Side-chain changes in a nanobody designed against a Salmonella enterica integrase/recombinase

Target, the integrase/recombinase (possibly a single domain of it): MKANPAKGVSAPKAPRHLPKNIDVDDVNRLLDIDLNDPLAVRDRAMLEVMYGAGLRLSELVGLDIKHLDLDTGEVWVMGKGSKERRLPIGRNAVTWIEHWLDLRGLFASDEEALFLSKLGKRIFRA

Starting nanobody, numbered sequentially along the chain: QVQLQESGGGLVQPGGSLRLSCAASGTILSDNLTGWYRQAPGKERELVASISRRGRTIYAESVEGRFTISRDNVKNTLYLQMNSLKPEDTAMYYCRDWENMSWGQGTQVTVSS

Co-folded model of the target and the binder:
Amino acid sequence: MKANPAKGVSAPKAPRHLPKNIDVDDVNRLLDIDLNDPLAVRDRAMLEVMYGAGLRLSELVGLDIKHLDLDTGEVWVMGKGSKERRLPIGRNAVTWIEHWLDLRGLFASDEEALFLSKLGKRIFRA
Amino acid sequence: QVQLQESGGGLVQPGGSLRLSCAASGTILSDNLTGWYRQAPGKERELVASISRRGRTIYAESVEGRFTISRDNVKNTLYLQMNSLKPEDTAMYYCRDWENMSWGQGTQVTVSS
């Protein structure tokens, strides 16, 4: 996200949020990817997985690291009735997950959830 | 005592190529998220390319298709192959090892006719 100064979106100061409607053409440039903001990396990975696999939010939140197969580009989700479904997530999702996993240790070392809150617990836990 | 030393910069004409190297000591680059940043005069440092521990790469849109990040795990060295260089690629180039939060001194790339 921080890679394109010609765009005029956000230095490191403000964007801790996923862009909702980046002006796609004036931000056809990759969003300002700030590897100094691991939560932005997490959020991008979450979006790519949700979009790529068509997951409901509850399914996304429920993903554990063991539900990933990065070599095949798939996730396994437990559907209704305890049926496991294997879903492709696409190359973009794999890429962003790998980047997130490399940063995830900043938030927890022994948590099974793939996506963590700032406090190191399963994201969006109510 | 992590040390990152960039090299391979220089003056090159538009359309030319350079290969930057980043030799690391005190860390094993293949264990970490690593990448290249650049900073042009008067601008903020920006990500150019990154490579995850498993080898997946991300590129800034402005360099995609022209630059290639790679690493040699035997030499513990990160590379940036830069092809089809343009004047807007002129900058100081830095490698980074995310785990160690350190920057090298950088290597200057100047693209001018």

All structures and outcomes described here were predicted by computation, and none has been tested experimentally.

The first candidate carried R96->Q in CDR3 of the nanobody, where the arginine formed a hydrogen bond with target N36. Predicted affinity was essentially unchanged, and the starting design remained the incumbent, the best design so far. Q96 kept the hydrogen bond in a shifted pose, suggesting that this contact needed a polar group within reach of N36 but no positive charge.

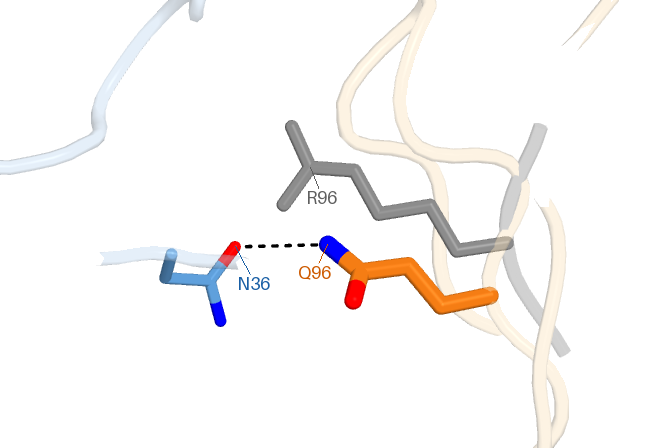
R96->Q beside target N36, with the old side chain in gray, the new one in orange and target residues in blue. Here and below, any dashes link polar atoms that lie close in one sampled model; the text follows the consensus of the predictions, so the two can differ.

The change E99->I, also in CDR3, replaced a glutamate that only grazed target D102. This candidate was predicted to bind better and became the incumbent. The pose shifted, and I99 made equally little contact with D102. The gain therefore probably came from removing a negative charge next to an acidic target residue more than from new packing.

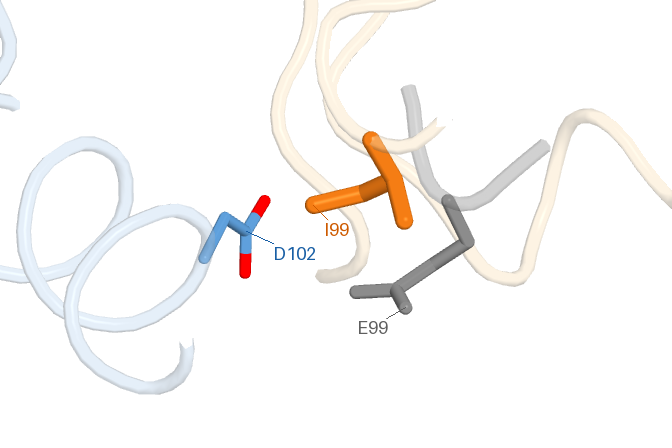
E99->I beside target D102.

In CDR2, R54->F replaced an arginine that lay against target L70 and E98 and formed salt bridges with D71 and E98. The modelled interaction became much weaker, and the change was discarded. No reliable binding pose emerged. Phenylalanine could in principle cover a leucine, but it has no charge to offer the carboxylates, which was the likely problem.

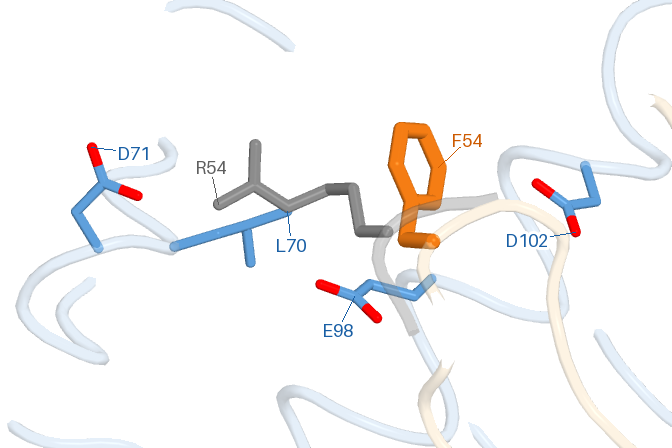
R54->F with target L70, D71, E98 and D102.

The next candidate had L33->F in CDR1, where the leucine rested against H99, D102 and L103 on a target helix. It was expected to be a far weaker binder, so the incumbent stood. The complex could not be modelled with confidence. Both side chains are hydrophobic, which suggested that the larger, rigid ring was a poor fit for the space occupied by leucine.

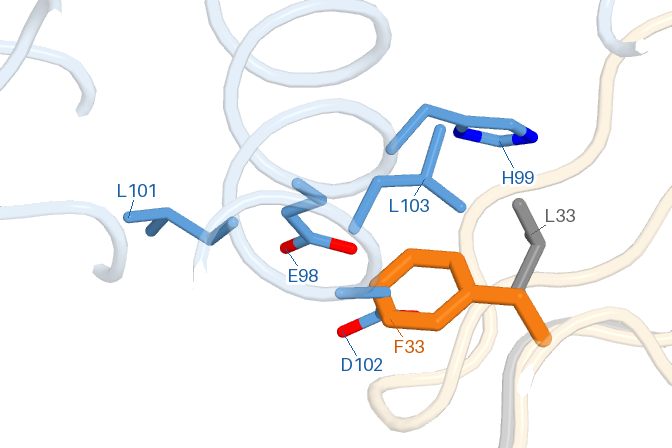
L33->F, with the variant overlaid on the earlier design's pose, near target E98, H99, L101, D102 and L103.

Elsewhere in CDR1, I28->T altered a residue that had no consistent contact with the target. The computed affinity stayed about level, and the change was not adopted. Although the pose shifted, T28 likewise made no lasting contact, so the polarity of this position appeared to matter little to the interface.

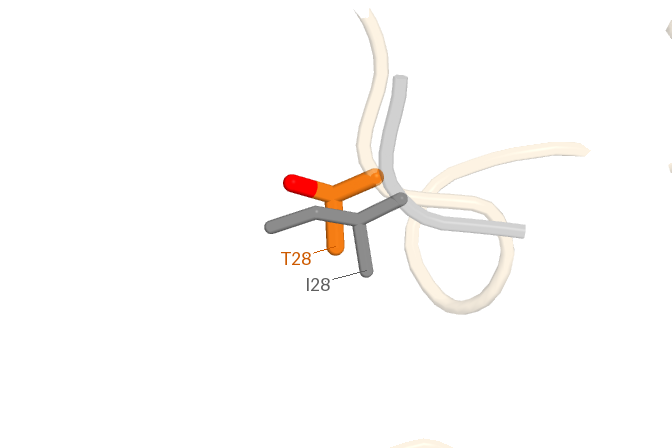
I28->T, with no target residue near enough to be shown.

The change I58->Q involved a CDR2 isoleucine that packed against target T95, W96 and H99. Predicted affinity fell sharply, and the incumbent was retained. The variant had no dependable pose. A threonine methyl group and aromatic rings offer a good surface for a branched hydrocarbon side chain, and a polar amide was presumably harder to bury there.

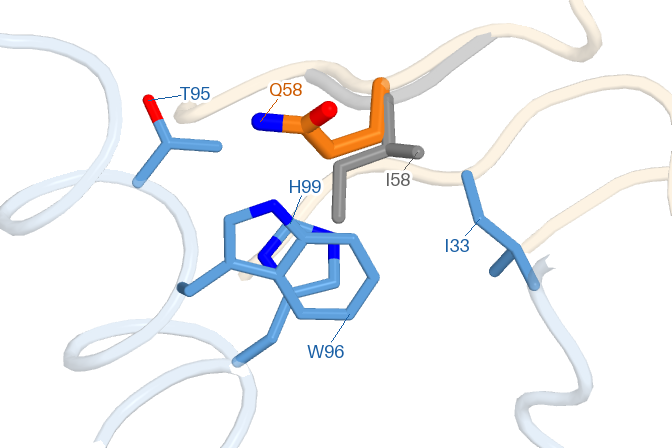
I58->Q, with the variant overlaid on the earlier design's pose, near target I33, T95, W96 and H99.

Another candidate, I58->R, replaced the same isoleucine and its contacts with target T95, W96 and H99. This change was computed to be strongly unfavorable and was dropped. Again the nanobody could not be placed confidently. Arginine can stack on aromatic rings, but the result, together with that for glutamine, pointed to a site that preferred compact, nonpolar packing.

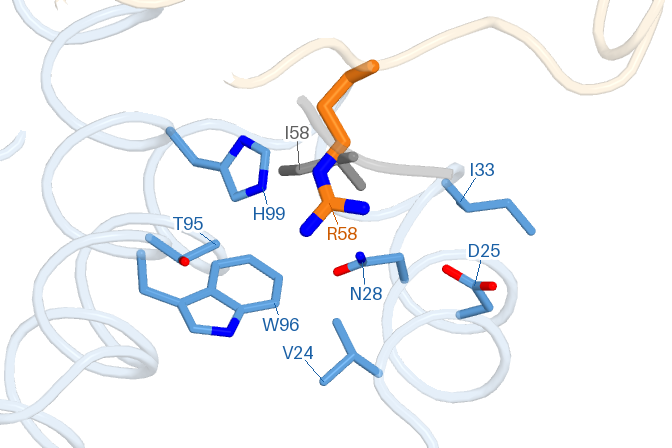
I58->R with target V24, D25, N28, I33, T95, W96 and H99.

With R54->H, histidine took the place of the nanobody arginine that bridged target D71 and E98 and touched L70. The candidate was predicted to bind much worse and was set aside. In the shifted pose, H54 only brushed target E98 and D102, the salt bridges were gone, and nanobody R56 lost a backbone hydrogen bond with E98. Histidine is shorter than arginine and mostly uncharged at neutral pH, so it probably lacked both the reach and the charge for this acidic patch.

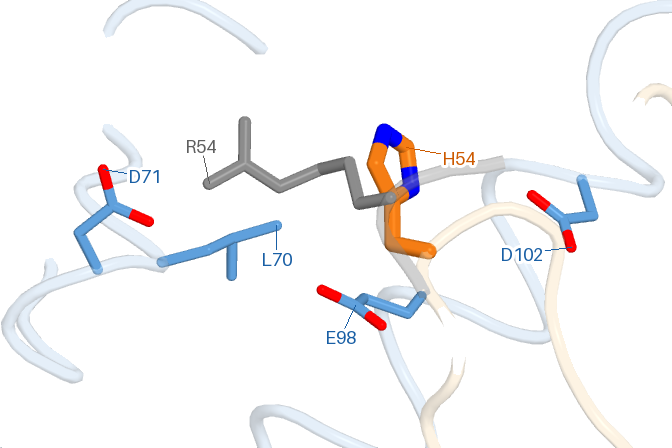
R54->H with target L70, D71, E98 and D102.

The change L33->T returned to the CDR1 leucine that sat on target H99, D102 and L103. A large drop in affinity was predicted, leaving the incumbent in place. No trustworthy pose was obtained. Threonine is smaller and more polar than leucine and may have left this surface poorly covered. With the phenylalanine result, this suggested that position 33 was sensitive to size in both directions.

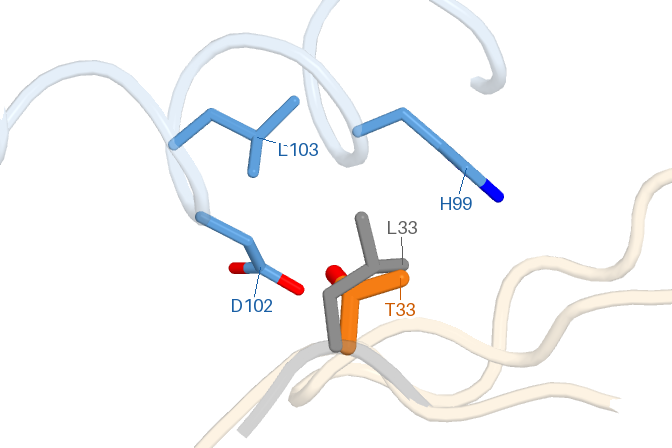
L33->T, with the variant overlaid on the earlier design's pose, near target H99, D102 and L103.

One candidate combined L33->H and I58->T. The original leucine contacted target H99, D102 and L103, and the isoleucine contacted T95, W96 and, from another position, the same H99. The pair was computed to be highly unfavorable, and neither change was kept. The binding pose was left uncertain. Both changes put polar groups where aliphatic side chains had packed, a plausible cause, although their separate effects could not be resolved.

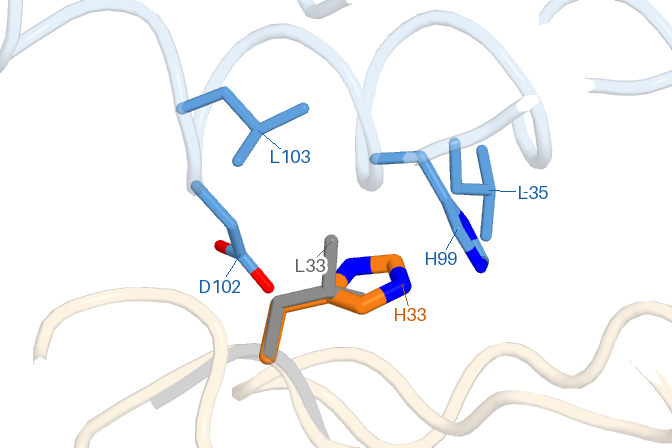
L33->H, with the double variant overlaid on the earlier design's pose, near target L35, H99, D102 and L103.

In R54->K, lysine replaced the arginine that paired with target D71 and E98 and packed against L70. The modelled interaction weakened, though less severely than with phenylalanine or histidine, and R54 was retained. After a shift in pose, K54 still lay against E98 but formed no salt bridge and no longer touched L70. The backbone hydrogen bond between nanobody R56 and target E98 also disappeared. Positive charge alone thus seemed insufficient, perhaps because arginine's longer reach and broad guanidinium group let it engage both carboxylates at once.

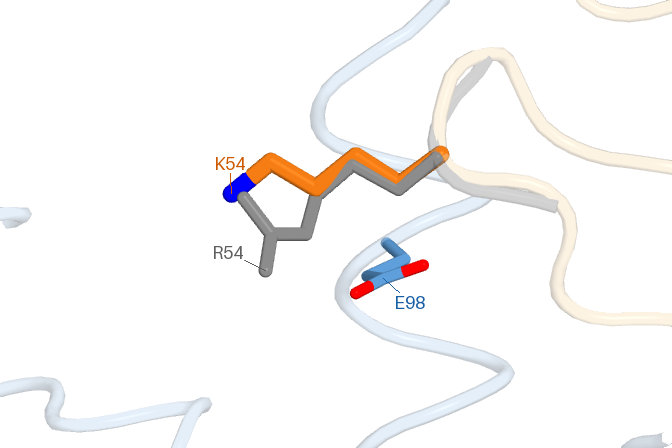
R54->K beside target E98, with the earlier nanobody overlaid on the new pose.

The following candidate paired L33->F with R56->S in CDR2. L33 packed against target H99, D102 and L103. R56 packed against target T95 and E98 and made a salt bridge and a backbone hydrogen bond with E98, while lying close to the like-charged target R91. The combination was expected to be a much weaker binder and was not taken forward. In the altered pose, F33 touched H99 and L103 but not D102, while S56 lay against T95 and hydrogen-bonded to E98. Nanobody S52 lost its hydrogen bond to target E98 and gained contact with H99, and nanobody W98 gained contacts with target N36 and P38. Since L33->F alone had been strongly unfavorable in the predictions, it could have accounted for the loss, leaving the effect of the serine unclear.

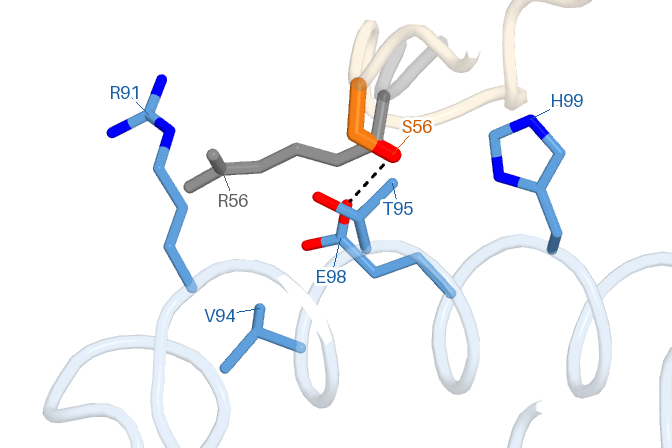
R56->S in the double variant, with target R91, V94, T95, E98 and H99.

The changes I51->L in CDR2 and I99->V in CDR3 were then made together, at residues that had only marginal contact with target H99 and D102, respectively. Predicted affinity hardly moved, and the incumbent kept both isoleucines. The pose shifted, but the new side chains made the same marginal contacts. Conservative exchanges appeared to be tolerated at these peripheral positions, consistent with the idea that the absence of an acid at position 99 mattered more than the exact aliphatic shape.

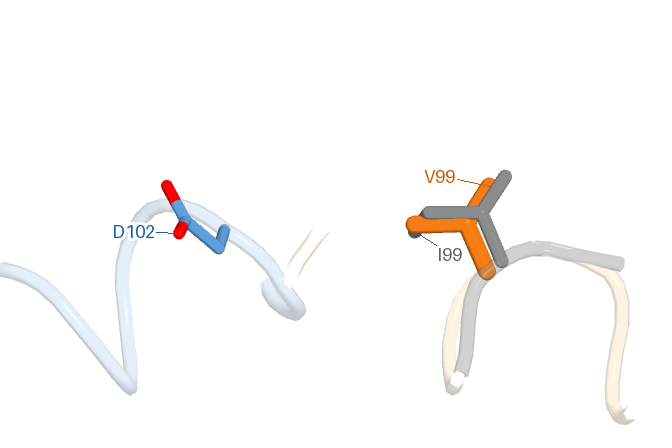
I99->V in the double variant, beside target D102.

A further candidate carried R54->D and Y59->W, both in CDR2. R54 made the contacts with target L70, D71 and E98, whereas Y59 had no persistent target contact. The design was predicted to bind far worse, and both changes were rejected. It yielded no convincing pose. Aspartate would place a negative charge beside the target's carboxylates, making it the likelier cause given the other results at position 54, but a contribution from the tryptophan could not be excluded.

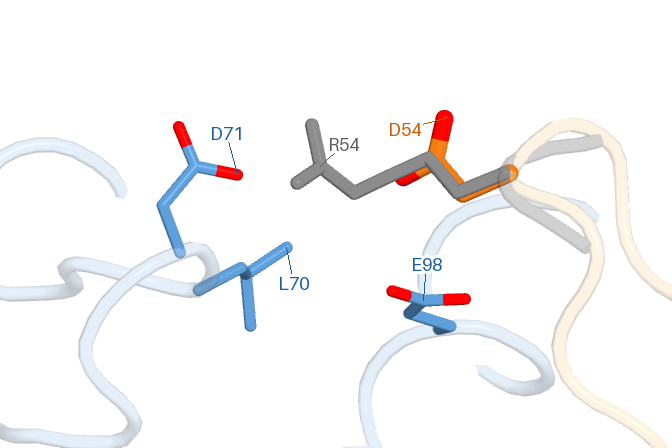
R54->D, with the double variant overlaid on the earlier design's pose, near target L70, D71 and E98.

The change R96->N revisited the CDR3 arginine, which in this incumbent touched target N36 only lightly. Predicted affinity fell, so the arginine stayed. N96 had no stable contact with the target. As the pose shifted, nanobody W98 gained contacts with target N36 and P38, and nanobody R56 lost its backbone hydrogen bond with target E98. Glutamine had been tolerated in the starting design, so asparagine may simply have been too short, although losing so faint a contact did not fully explain the result.

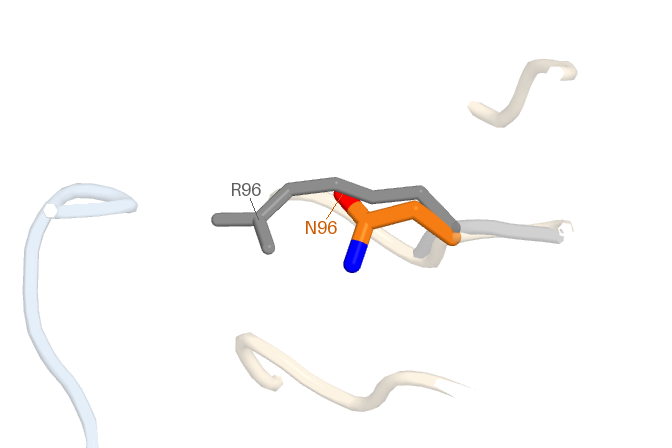
R96->N, with the earlier nanobody overlaid on the new pose and no target residue near enough to be shown.

Next, R56->S was made on its own, replacing the arginine that packed against target T95 and E98, bonded to E98 and sat near R91. The modelled interaction grew stronger, and this candidate became the incumbent. S56 kept contact with T95 and hydrogen-bonded to E98 in a shifted pose, while nanobody S52 exchanged its hydrogen bond to E98 for packing against target H99. Relief of repulsion from R91 probably outweighed the lost salt bridge, especially with nanobody R54 also available to pair with E98. The result further implicated F33 in the outcome of the earlier L33->F and R56->S pair.

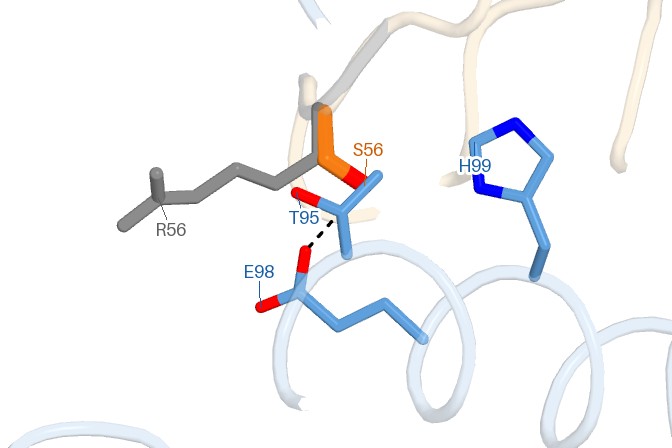
R56->S with target T95, E98 and H99, the earlier nanobody overlaid on the new pose.

Two CDR3 changes, W98->F and N100->D, were then combined. In the incumbent, W98 packed against target N36, P38 and L103, and N100 had no regular contact with the target. The candidate was expected to be a stronger binder and took over as the incumbent with both changes. The pose shifted, placing F98 against target L35 and N36, while D100 still made no regular contact. The smaller ring may have fitted this loop better, but neither change was tested alone, and an indirect effect of the aspartate remained possible.

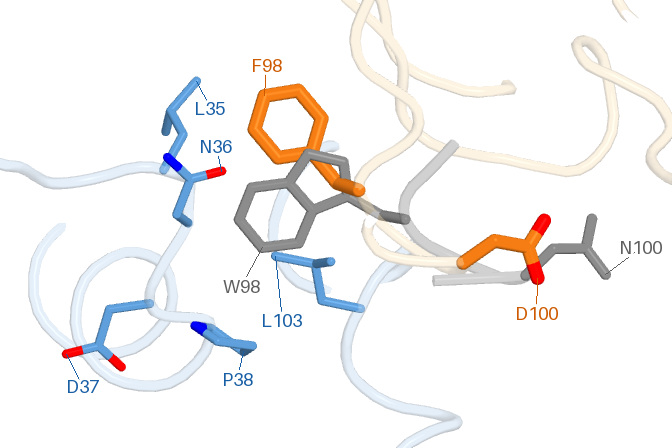
W98->F and N100->D with target L35, N36, D37, P38 and L103.

The change L33->N put asparagine in place of the CDR1 leucine that contacted target H99, D102 and L103. Computed affinity dropped steeply, and the incumbent was unchanged. No pose could be assigned with confidence. Asparagine resembles leucine in outline but is polar, so the site seemed to require hydrophobic character as well as a suitable size.

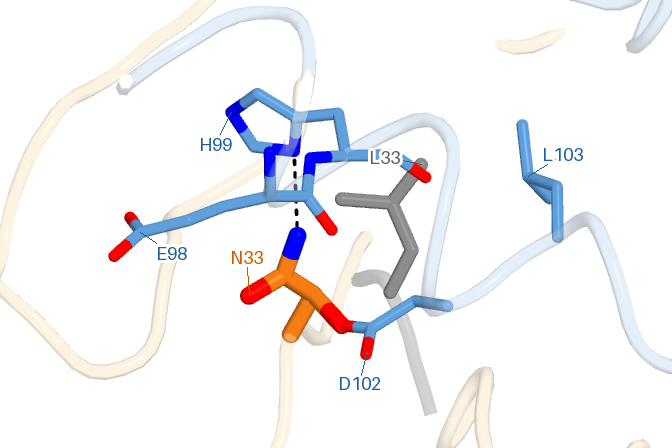
L33->N with target E98, H99, D102 and L103.

The best design overall carried E99->I, R56->S, W98->F and N100->D. It was predicted to bind far better than the starting nanobody, and its interface was modelled with confidence.

Final nanobody: QVQLQESGGGLVQPGGSLRLSCAASGTILSDNLTGWYRQAPGKERELVASISRRGSTIYAESVEGRFTISRDNVKNTLYLQMNSLKPEDTAMYYCRDFIDMSWGQGTQVTVSS

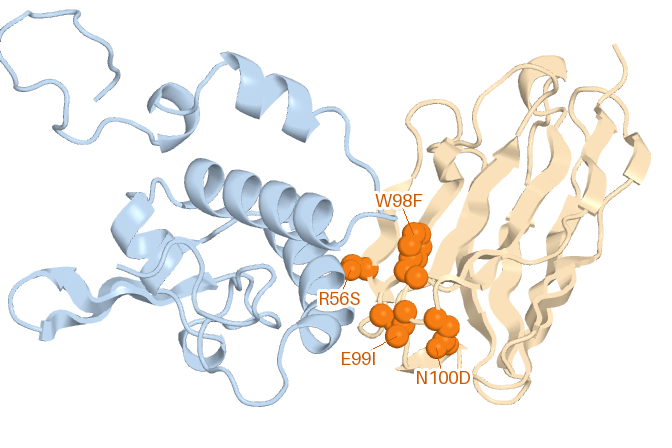
The final complex, with the target in pale blue, the nanobody in pale orange and the side chains that differ from the starting design as orange spheres.

Taken together, the predictions favored aliphatic packing around target H99 and arginine at the neighboring acidic patch. Nanobody L33, against target H99, D102 and L103, and I58, against T95, W96 and H99, were preferred to every replacement tried. So was R54, which bridged target D71 and E98. The final model also included a salt bridge from nanobody R53 to target D102, a hydrogen bond from S50 to H99, and packing of S52 against E98 and H99, although those nanobody positions were never varied.

Around this core, the predictions favored a small, neutral hydrogen-bonding residue at nanobody position 56 and an aliphatic one at position 99, which in the final model packed against target L103. At the target's L35 and N36 loop, they favored a long polar side chain at position 96 and phenylalanine at position 98, the latter tested only together with D100. Framework residues L47 and Y37 also contacted this loop. The features to avoid, according to the models, were polar or bulkier side chains at positions 33 and 58, loss of the arginine at position 54, and like charges facing target R91 or D102.